# Nanobody variants against a dynein light chain

The target is dynein light chain from Benincaseae: MNLESRRTTNHPPPSIVKTESTDDRKPSSPSPLSKKIVIKSADMFTDMQKEAIDAAIAAFEKHSVEKDIAEQIKKEFDKNHGPTWHCIVGRNFGSYVTHETNHFVYFYLDQKAILLFKSG

The starting binder is a nanobody, numbered sequentially rather than by an antibody scheme: EVQLVESGGGLVQPGGSLRLSCAASGGTIISFRVGWFRQAPGKEREFVAAIYVYWEDTAYADSVKGRFTISADNSKNTAYLQMNSLKPEDTAVYYCAKIRFRKVEDWGQGTLVTVSS

Here is the predicted structure of the unmutated complex.
């Protein structure tokens, strides 16, 4: 996936726990319903990144259609942080966006990519 | 809507320990921040502790730091509050809460903790 942004930060939050750092072994022993989050790129405060991840987990539990998932995440962020947010959910997409400073996150939840940013 | 059920309350002597449980259904605890609040008779409900379960990121009220520990078990969809070195002023009904965007969205029914000699 090729993701470009004018204000992408390259400093992931220090609280991210890399599950693979202890061993290279596959995570077959943990709960099969575990969520695996990988933040690929962020220009966003750590608390807001955590809110975005929470919103994504909740949306995936409620919906199976990626468009409905993206809609729920975007609407929650518009409501709680003001408009205008944009959200894209999928497995393979290219993107090129401009975003407001401190209002961009791109992450994977399991095998799904979530792009969430504020512009407008 | 998430349903939260607290358990583990009871009568304990000063200096004693209790572990409260908050079992969640209708949603996974890794998708929200779990909080504990308490309300003593005649007082306002006050914050005790909270955890972002996925990140294991915790926060505590000053009055309980060092004595209380919040944790979670994702396989049981349950959060816990380990309360050590209990004091009479810890006597209250303890409520579990679902927190999103710094707002409580759902409350449990509460479990009574009485600390008395």
């Amino acid at each position: 996936m090729n993701l470009e942004s004018r204000r992408t930060t390259n400093h992931p939050p220090p609280s991210i726990v890399k599950t693979e750092s202890t061993d290279d072994r596959k995570p077959s022993s943990p709960s099969p319903l575990s969520k695996k989050i990988v933040i690929k790129s962020a220009d966003m405060f750590t608390d807001m990144q955590k809110e975005a991840i929470d919103a994504a987990i909740a949306a995936f539990e409620k919906h199976s259609v990626e468009k409905d998932i993206a809609e729920q995440i975007k609407k929650e962020f518009d409501k709680n942080h003001g408009p205008t947010w944009h959200c894209i959910v999928g497995r393979n997409f290219g993107s090129y966006v401009t975003h407001e400073t401190n209002h961009f996150v791109y992450f994977y939840l399991d095998q799904k990519a979530i792009l969430l940013f504020k512009s407008g | 809507e998430v349903q939260l059920v607290e358990s583990g309350g009871g009568l304990v002597q000063p200096g004693g320990s209790l572990r409260l449980s908050c079992a969640a259904s209708g949603g996974t605890i890794i998708s929200f921040r779990v909080g504990w609040f308490r309300q003593a008779p005649g007082k306002e409900r006050e914050f005790v502790a909270a955890i972002y379960v996925y990140w294991e990121d915790t926060a505590y009220a000053d009055s309980v730091k060092g004595r209380f520990t919040i944790s979670a078990d994702n396989s049981k969809n349950t959060a816990y509050l380990q309360m050590n070195s209990l004091k009479p002023e810890d006597t209250a009904v303890y409520y579990c809460a679902k927190i999103r965007f710094r707002k409580v969205e759902d409350w449990g029914q509460g479990t009574l903790v009485t600390v008395s000699s």

Every structure and effect on binding here comes from computation, offering a presumably sensible guess rather than a measurement.

## F101Y

Problem: What follows from adding a hydroxyl to Phe101 in the binder's CDR3 loop?

Solution: Predicted affinity decreases sharply, and the starting design remains the running best. Phe101 nestles among the target's helical residues Glu51, Glu76, Phe77, Asn80 and His81, whereas the tyrosine variant cannot be placed reliably. The site may have no room for the hydroxyl.

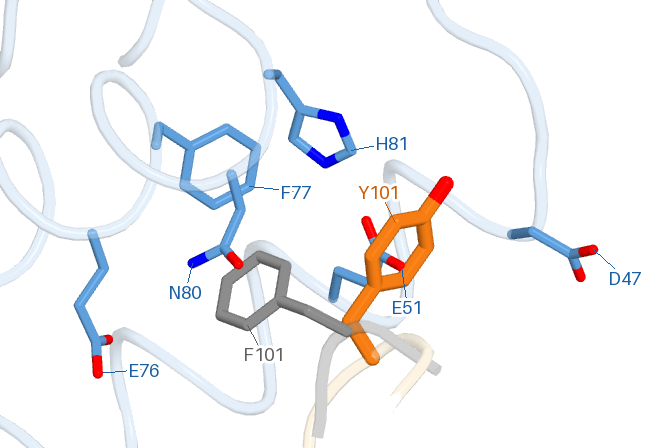
F101Y overlaid on the earlier pose near target Glu51, Phe77 and His81, with the old side chain gray, the new one orange and target residues blue. In every panel, a dashed line is a polar contact in that particular model; a bond that most other predictions lack is treated as absent in the text.

## W55D and K103I

Problem: How does the binder fare with aspartate for Trp55 in CDR2 and isoleucine for Lys103 in CDR3?

Solution: A large decrease in predicted affinity rules out this pair. Trp55 lies against target Lys50 and Ile53, and Lys103 hydrogen-bonds to target Asn80. Without the broad ring and the hydrogen-bond donor, no dependable binding arrangement emerges. Either loss could be responsible.

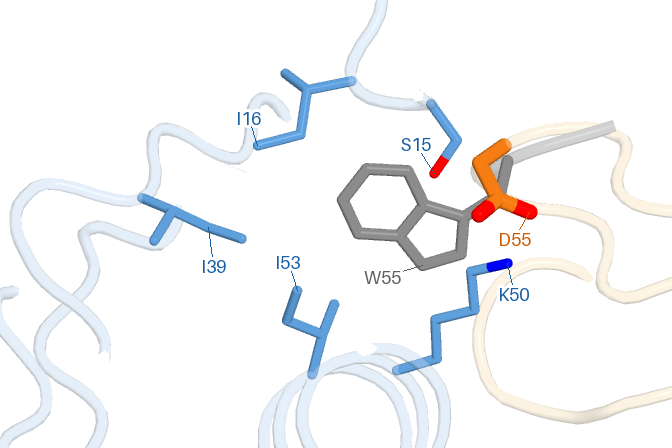
W55D overlaid on the earlier pose, near target Lys50 and Ile53.

## Y54W

Problem: What does a larger ring do at the binder's Tyr54 in CDR2?

Solution: Predicted affinity decreases, so tyrosine stays. Tryptophan keeps the contact with Ile37, on a target strand, and also reaches target Lys35. The binder repositions, however, perhaps because the bulk is awkward to accommodate.

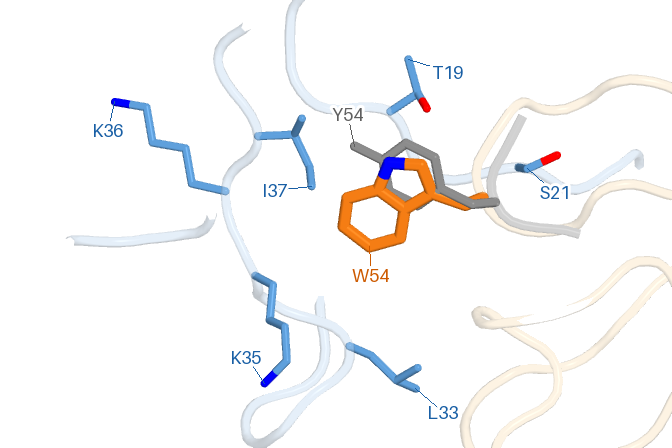
Y54W beside target Lys35 and Ile37.

## Y54L and D57E

Problem: What if CDR2 takes leucine for Tyr54 and the longer glutamate for Asp57?

Solution: Predicted affinity increases greatly, making this variant the running best. Leu54 still meets target Ile37, and Glu57 preserves the salt bridge to target Lys50. As the binder resettles, its Trp55 gains a hydrogen bond to target Asp54, while its Ser31 leaves target Ala58. A smaller hydrophobic group and a longer acid may seat the loop better, but their contributions cannot be separated.

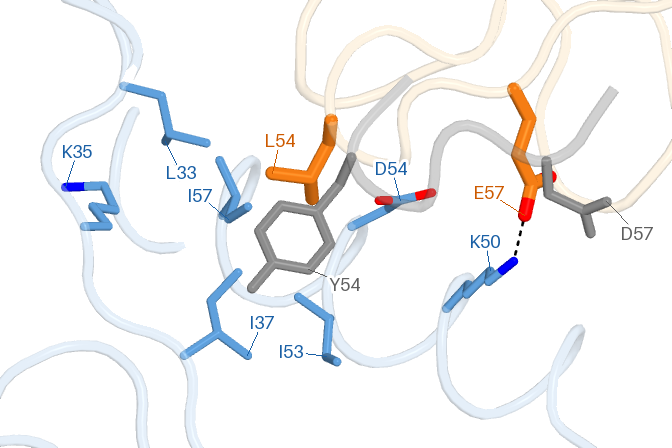
Y54L and D57E with target Ile37, Lys50 and Asp54.

## R102Y

Problem: How does tyrosine compare with the binder's Arg102 in CDR3?

Solution: The replacement decreases predicted affinity and is dropped. In the running best, Arg102 only grazes target Asp47 and Glu51. Tyrosine hydrogen-bonds to Asp47 in an altered orientation of the binder, so the contacts alone do not explain the decline.

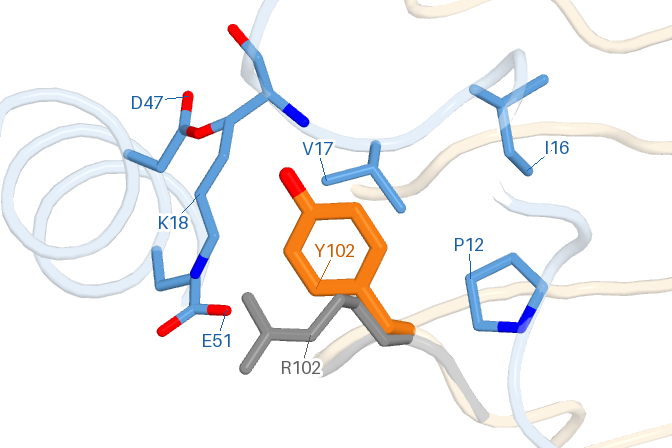
R102Y near target Asp47 and Glu51, with the old binder overlaid on the new pose.

## G27A and I30P

Problem: What happens when the binder's CDR1 takes alanine for Gly27 and proline for Ile30?

Solution: Predicted affinity decreases, and neither replacement is kept. Alanine, like glycine, merely brushes target Glu61. Proline retains isoleucine's contact with Leu33 in a target loop and adds neighbouring Pro32, but the binder moves and its Tyr52 loses target Lys50. Both replacements restrict the backbone, which may hinder the fit.

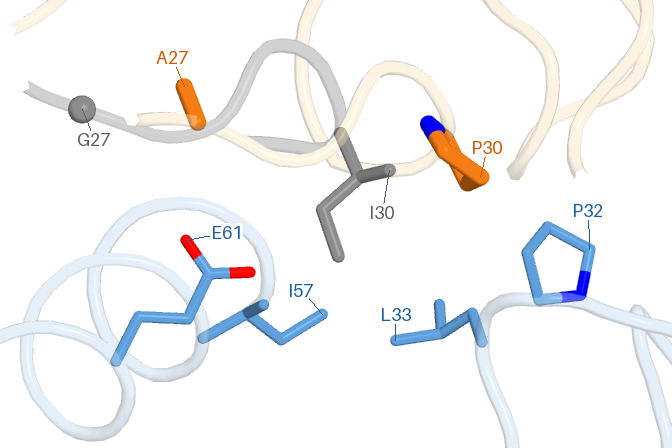
G27A and I30P near target Pro32, Leu33 and Glu61.

## L54F

Problem: What is the effect of phenylalanine in place of the binder's Leu54?

Solution: With this ring, predicted affinity decreases, so leucine remains. Phenylalanine touches target Ile57 as well as Ile37, and the binder sits differently. Together with the tryptophan result, this suggests that extra bulk here costs more than its contacts return.

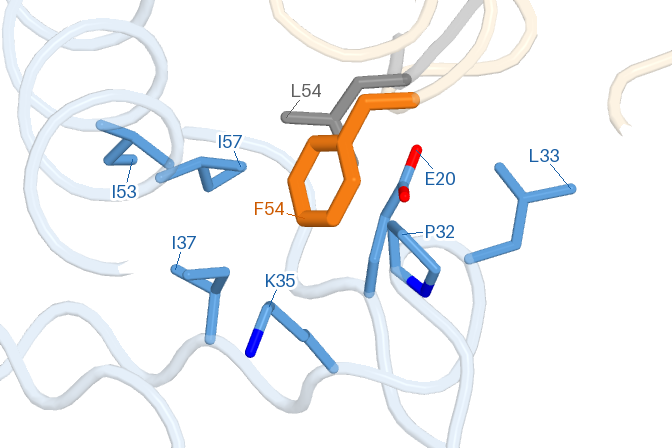
L54F beside target Ile37 and Ile57.

## T28S

Problem: Does removing the methyl group from the binder's Thr28 in CDR1 matter?

Solution: Predicted affinity is essentially unchanged, and the running best stands. Threonine rests against Glu61 on a target helix, while serine only skims it. That packing seems to contribute little.

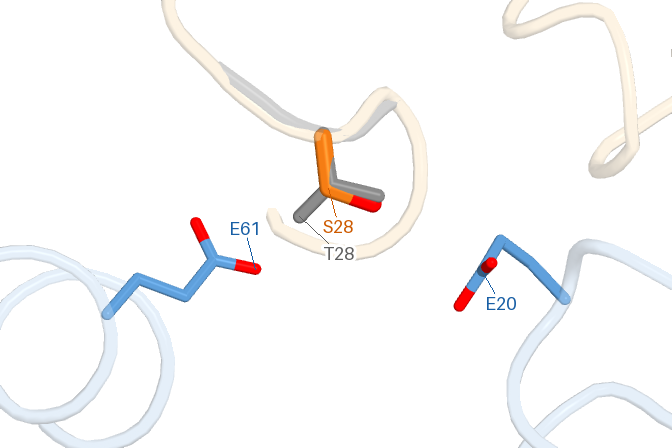
T28S near target Glu61, with the old binder overlaid on the new pose.

## R102H

Problem: What does histidine do in place of the binder's Arg102?

Solution: Predicted affinity holds about level, so arginine stays. Histidine trades faint contacts with target Asp47 and Glu51 for a hydrogen bond to Asp47. The binder adjusts, and its Arg33 forms a salt bridge with that same aspartate. These gains may be offset by the cost of stripping water from polar groups.

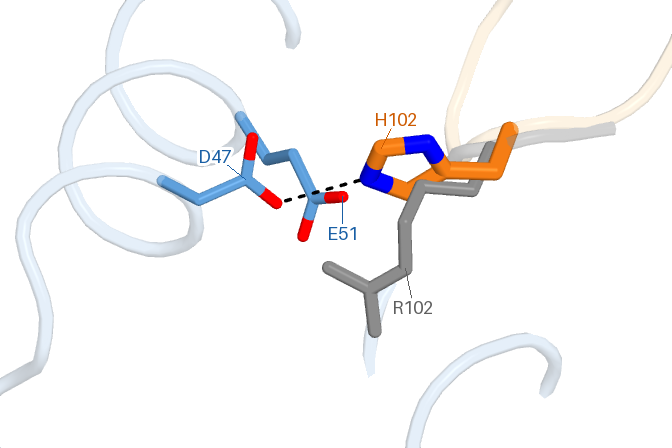
R102H with target Asp47 and Glu51.

## F101Q

Problem: How does the binder respond to polar glutamine in place of Phe101?

Solution: Predicted affinity decreases steeply, and Phe101 is retained. A hydrogen bond to target Glu76 replaces the ring's extensive packing. In the rearranged complex, binder Trp55 and Arg100 gain packing against target Asp54 and Ala58, respectively, but binder Ser31, Tyr52 and Lys103 lose their links to target Ile57, Lys50 and Asn80. The ring appears to help position all three CDR loops.

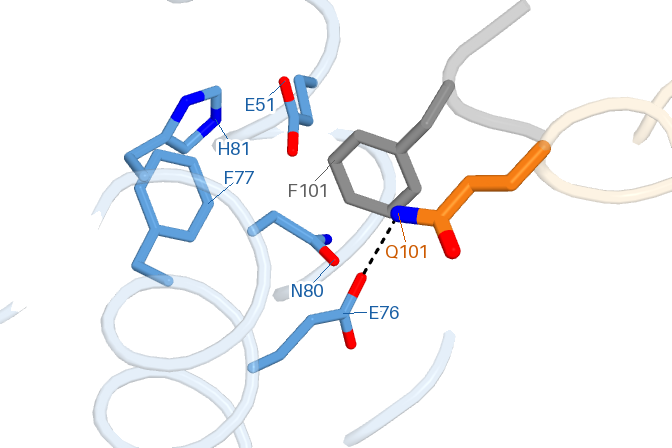
F101Q among target Glu51, Glu76, Phe77, Asn80 and His81.

## F101L

Problem: What about leucine, another hydrophobic residue, for the binder's Phe101?

Solution: The result is a large decrease in predicted affinity, leaving the running best intact. The variant finds no convincing placement on the target. Hydrophobicity alone seems insufficient, since branched leucine probably cannot mimic a flat ring beside target Phe77 and His81.

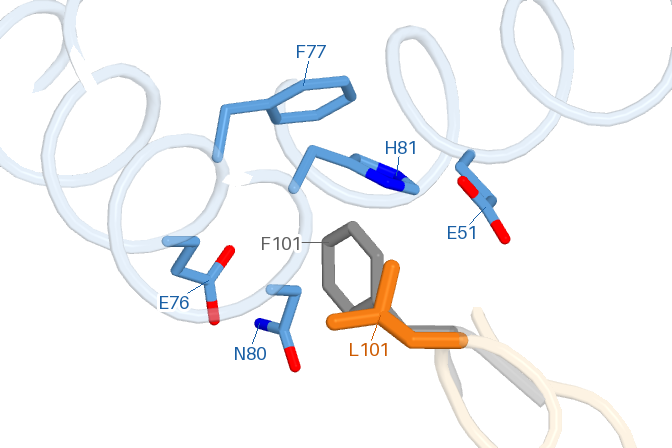
F101L overlaid on the earlier pose, near target Phe77 and His81.

## Y52N and K103Q

Problem: What comes of asparagine for Tyr52 in the binder's CDR2, with glutamine for Lys103?

Solution: Predicted affinity decreases, and the pair is set aside. Tyr52 lies against target Lys50 and Asp54 and hydrogen-bonds to the latter, whereas asparagine hardly reaches Asp54. Glutamine likewise reduces the hydrogen bond with target Asn80 to a glancing contact. Binder Ser31 regains target Ala58 as the complex adjusts, apparently too little compensation. Neither replacement can be blamed individually.

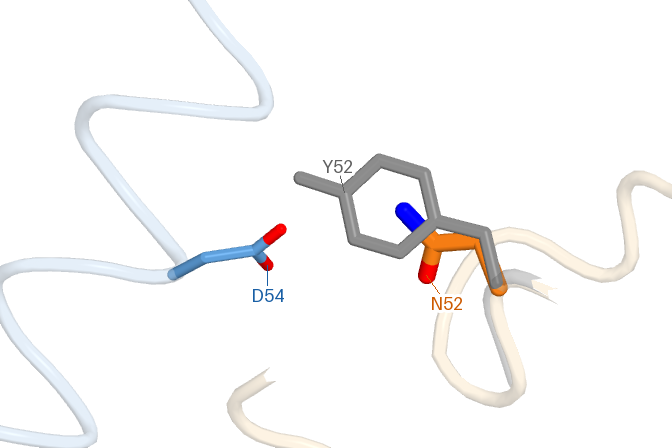
Y52N near target Asp54, with the old binder overlaid on the new pose.

## I30L

Problem: Does moving the side-chain branch of the binder's Ile30 make a difference?

Solution: Predicted affinity increases, and Leu30 joins the running best. Isoleucine sits against target Leu33, while leucine only lightly touches Leu33, Asp54 and Ile57. The benefit may come from reseating CDR1, since binder Thr28 gains a backbone hydrogen bond to target Glu61 and binder Ser31 recovers target Ala58.

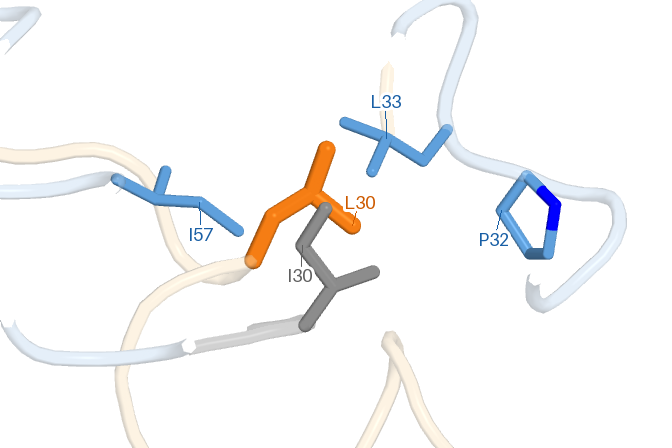
I30L near target Pro32, Leu33 and Ile57.

## F101N

Problem: How does the short amide of asparagine serve in place of the binder's Phe101?

Solution: Predicted affinity decreases heavily, so phenylalanine stays. The binder moves, and asparagine keeps only target Glu51, giving up Glu76, Phe77, Asn80 and His81. It is probably too small and polar to fill the site.

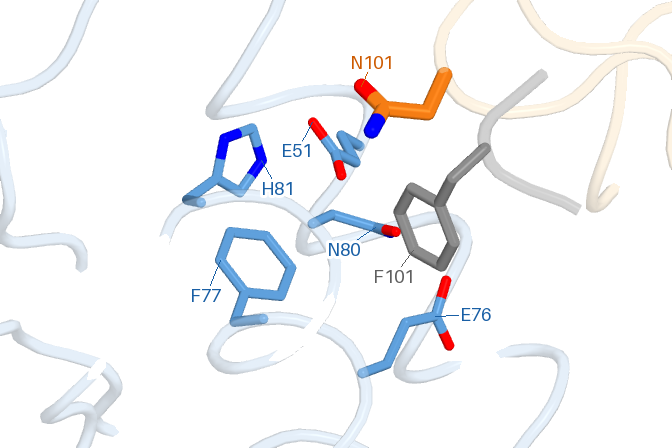
F101N with target Glu51, Glu76, Phe77, Asn80 and His81.

## Y52H

Problem: What changes when histidine replaces the binder's Tyr52?

Solution: An increase in predicted affinity makes this the running best. The binder repositions, and histidine lacks tyrosine's contact with target Lys50 but keeps both the packing and the hydrogen bond with target Asp54. A compact ring may engage this aspartate more comfortably, though the contacts do not establish why.

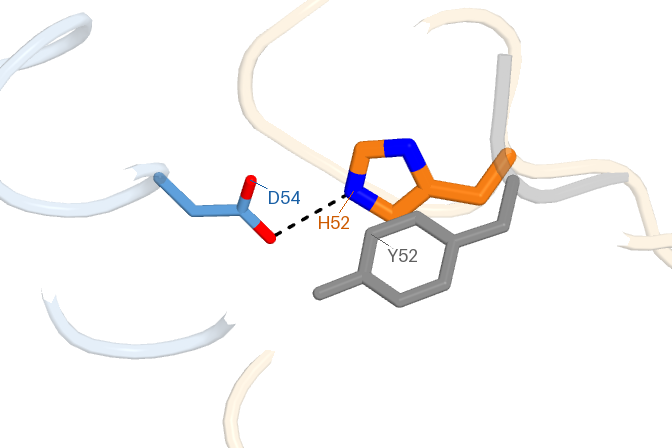
Y52H beside target Asp54, with the old binder overlaid on the new pose.

## T28S and R100G

Problem: What happens when serine for the binder's Thr28 is combined with glycine for Arg100 in CDR3?

Solution: Predicted affinity decreases markedly, and both replacements are discarded. Serine keeps the backbone hydrogen bond to target Glu61 but not the packing. Glycine abolishes the salt bridge to target Glu76 and makes no lasting contact. As the binder moves, its Phe101 loses target Glu76 and Phe77, and its Lys103 loses target Asn80. Since T28S was neutral earlier, R100G is the likelier cause.

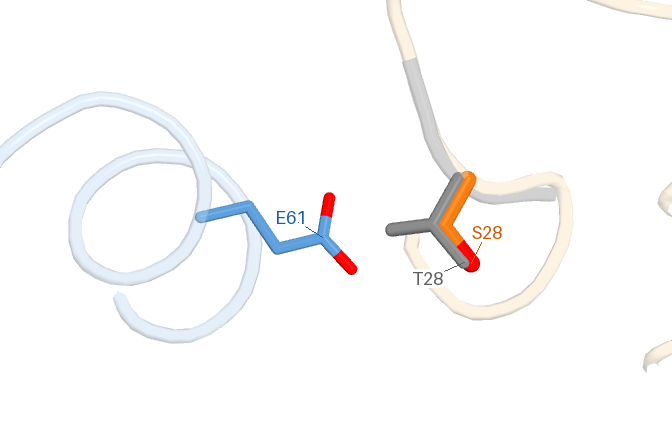
T28S near target Glu61, with the old binder overlaid on the new pose.

## T28S alone

Problem: What does serine for the binder's Thr28 do by itself in the current running best?

Solution: There is no appreciable change in predicted affinity, and threonine stays. The binder adjusts and the packing against target Glu61 disappears, but the backbone hydrogen bond survives. This points to R100G as the source of the preceding decrease.

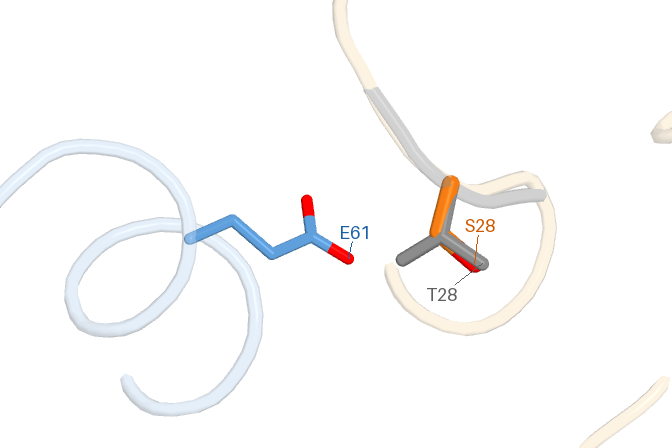
T28S beside target Glu61, with the old binder overlaid on the new pose.

## The final design

The best design overall carries I30L, Y52H, Y54L and D57E. Its predicted affinity is far higher than the starting design's, and its interface is modelled with confidence.

Its sequence is: EVQLVESGGGLVQPGGSLRLSCAASGGTILSFRVGWFRQAPGKEREFVAAIHVLWEETAYADSVKGRFTISADNSKNTAYLQMNSLKPEDTAVYYCAKIRFRKVEDWGQGTLVTVSS

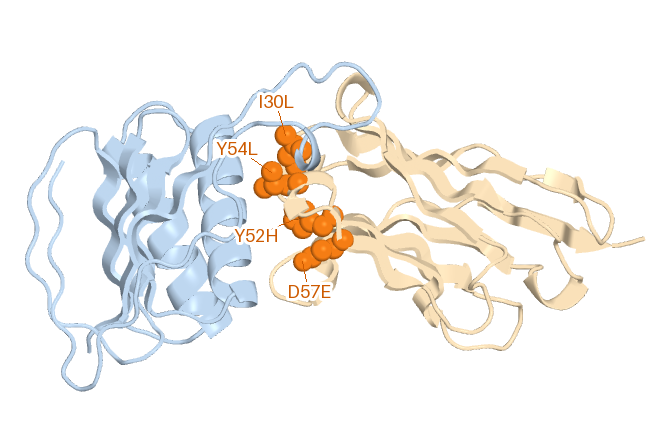
The final complex, with the target pale blue, the binder pale orange and side chains that differ from the start as orange spheres.

## What this target wants

The predictions favor a CDR3 anchored by Phe101 among target Glu51, Glu76, Phe77, Asn80 and His81. Tyrosine, leucine, glutamine and asparagine all fare far worse there. Binder Arg100 appears to support this anchor through its salt bridge to target Glu76. Binder Lys103 hydrogen-bonds to target Asn80, though it is only ever replaced alongside another residue. Binder position 102 accepts arginine or histidine better than tyrosine.

In CDR2, the predictions favor compact His52 against target Asp54, and Leu54 rather than a bulky aromatic against target Ile37. Binder Trp55 covers target Lys50 and Ile53 and hydrogen-bonds to Asp54, while binder Glu57 pairs with Lys50. Neither Trp55 nor Glu57 is tested in isolation.

In CDR1, they favor Leu30, which ends up against target Lys35, with binder Ser31 meeting target Ile57 and Ala58. Binder position 28 takes threonine or serine, since either preserves the backbone hydrogen bond to target Glu61.

The modelled results argue against replacing Phe101, removing the Arg100 side chain, enlarging binder position 54 or stiffening CDR1 with the alanine and proline pair. They also show that an added contact need not raise predicted affinity, probably because it can disturb how the rest of the binder sits.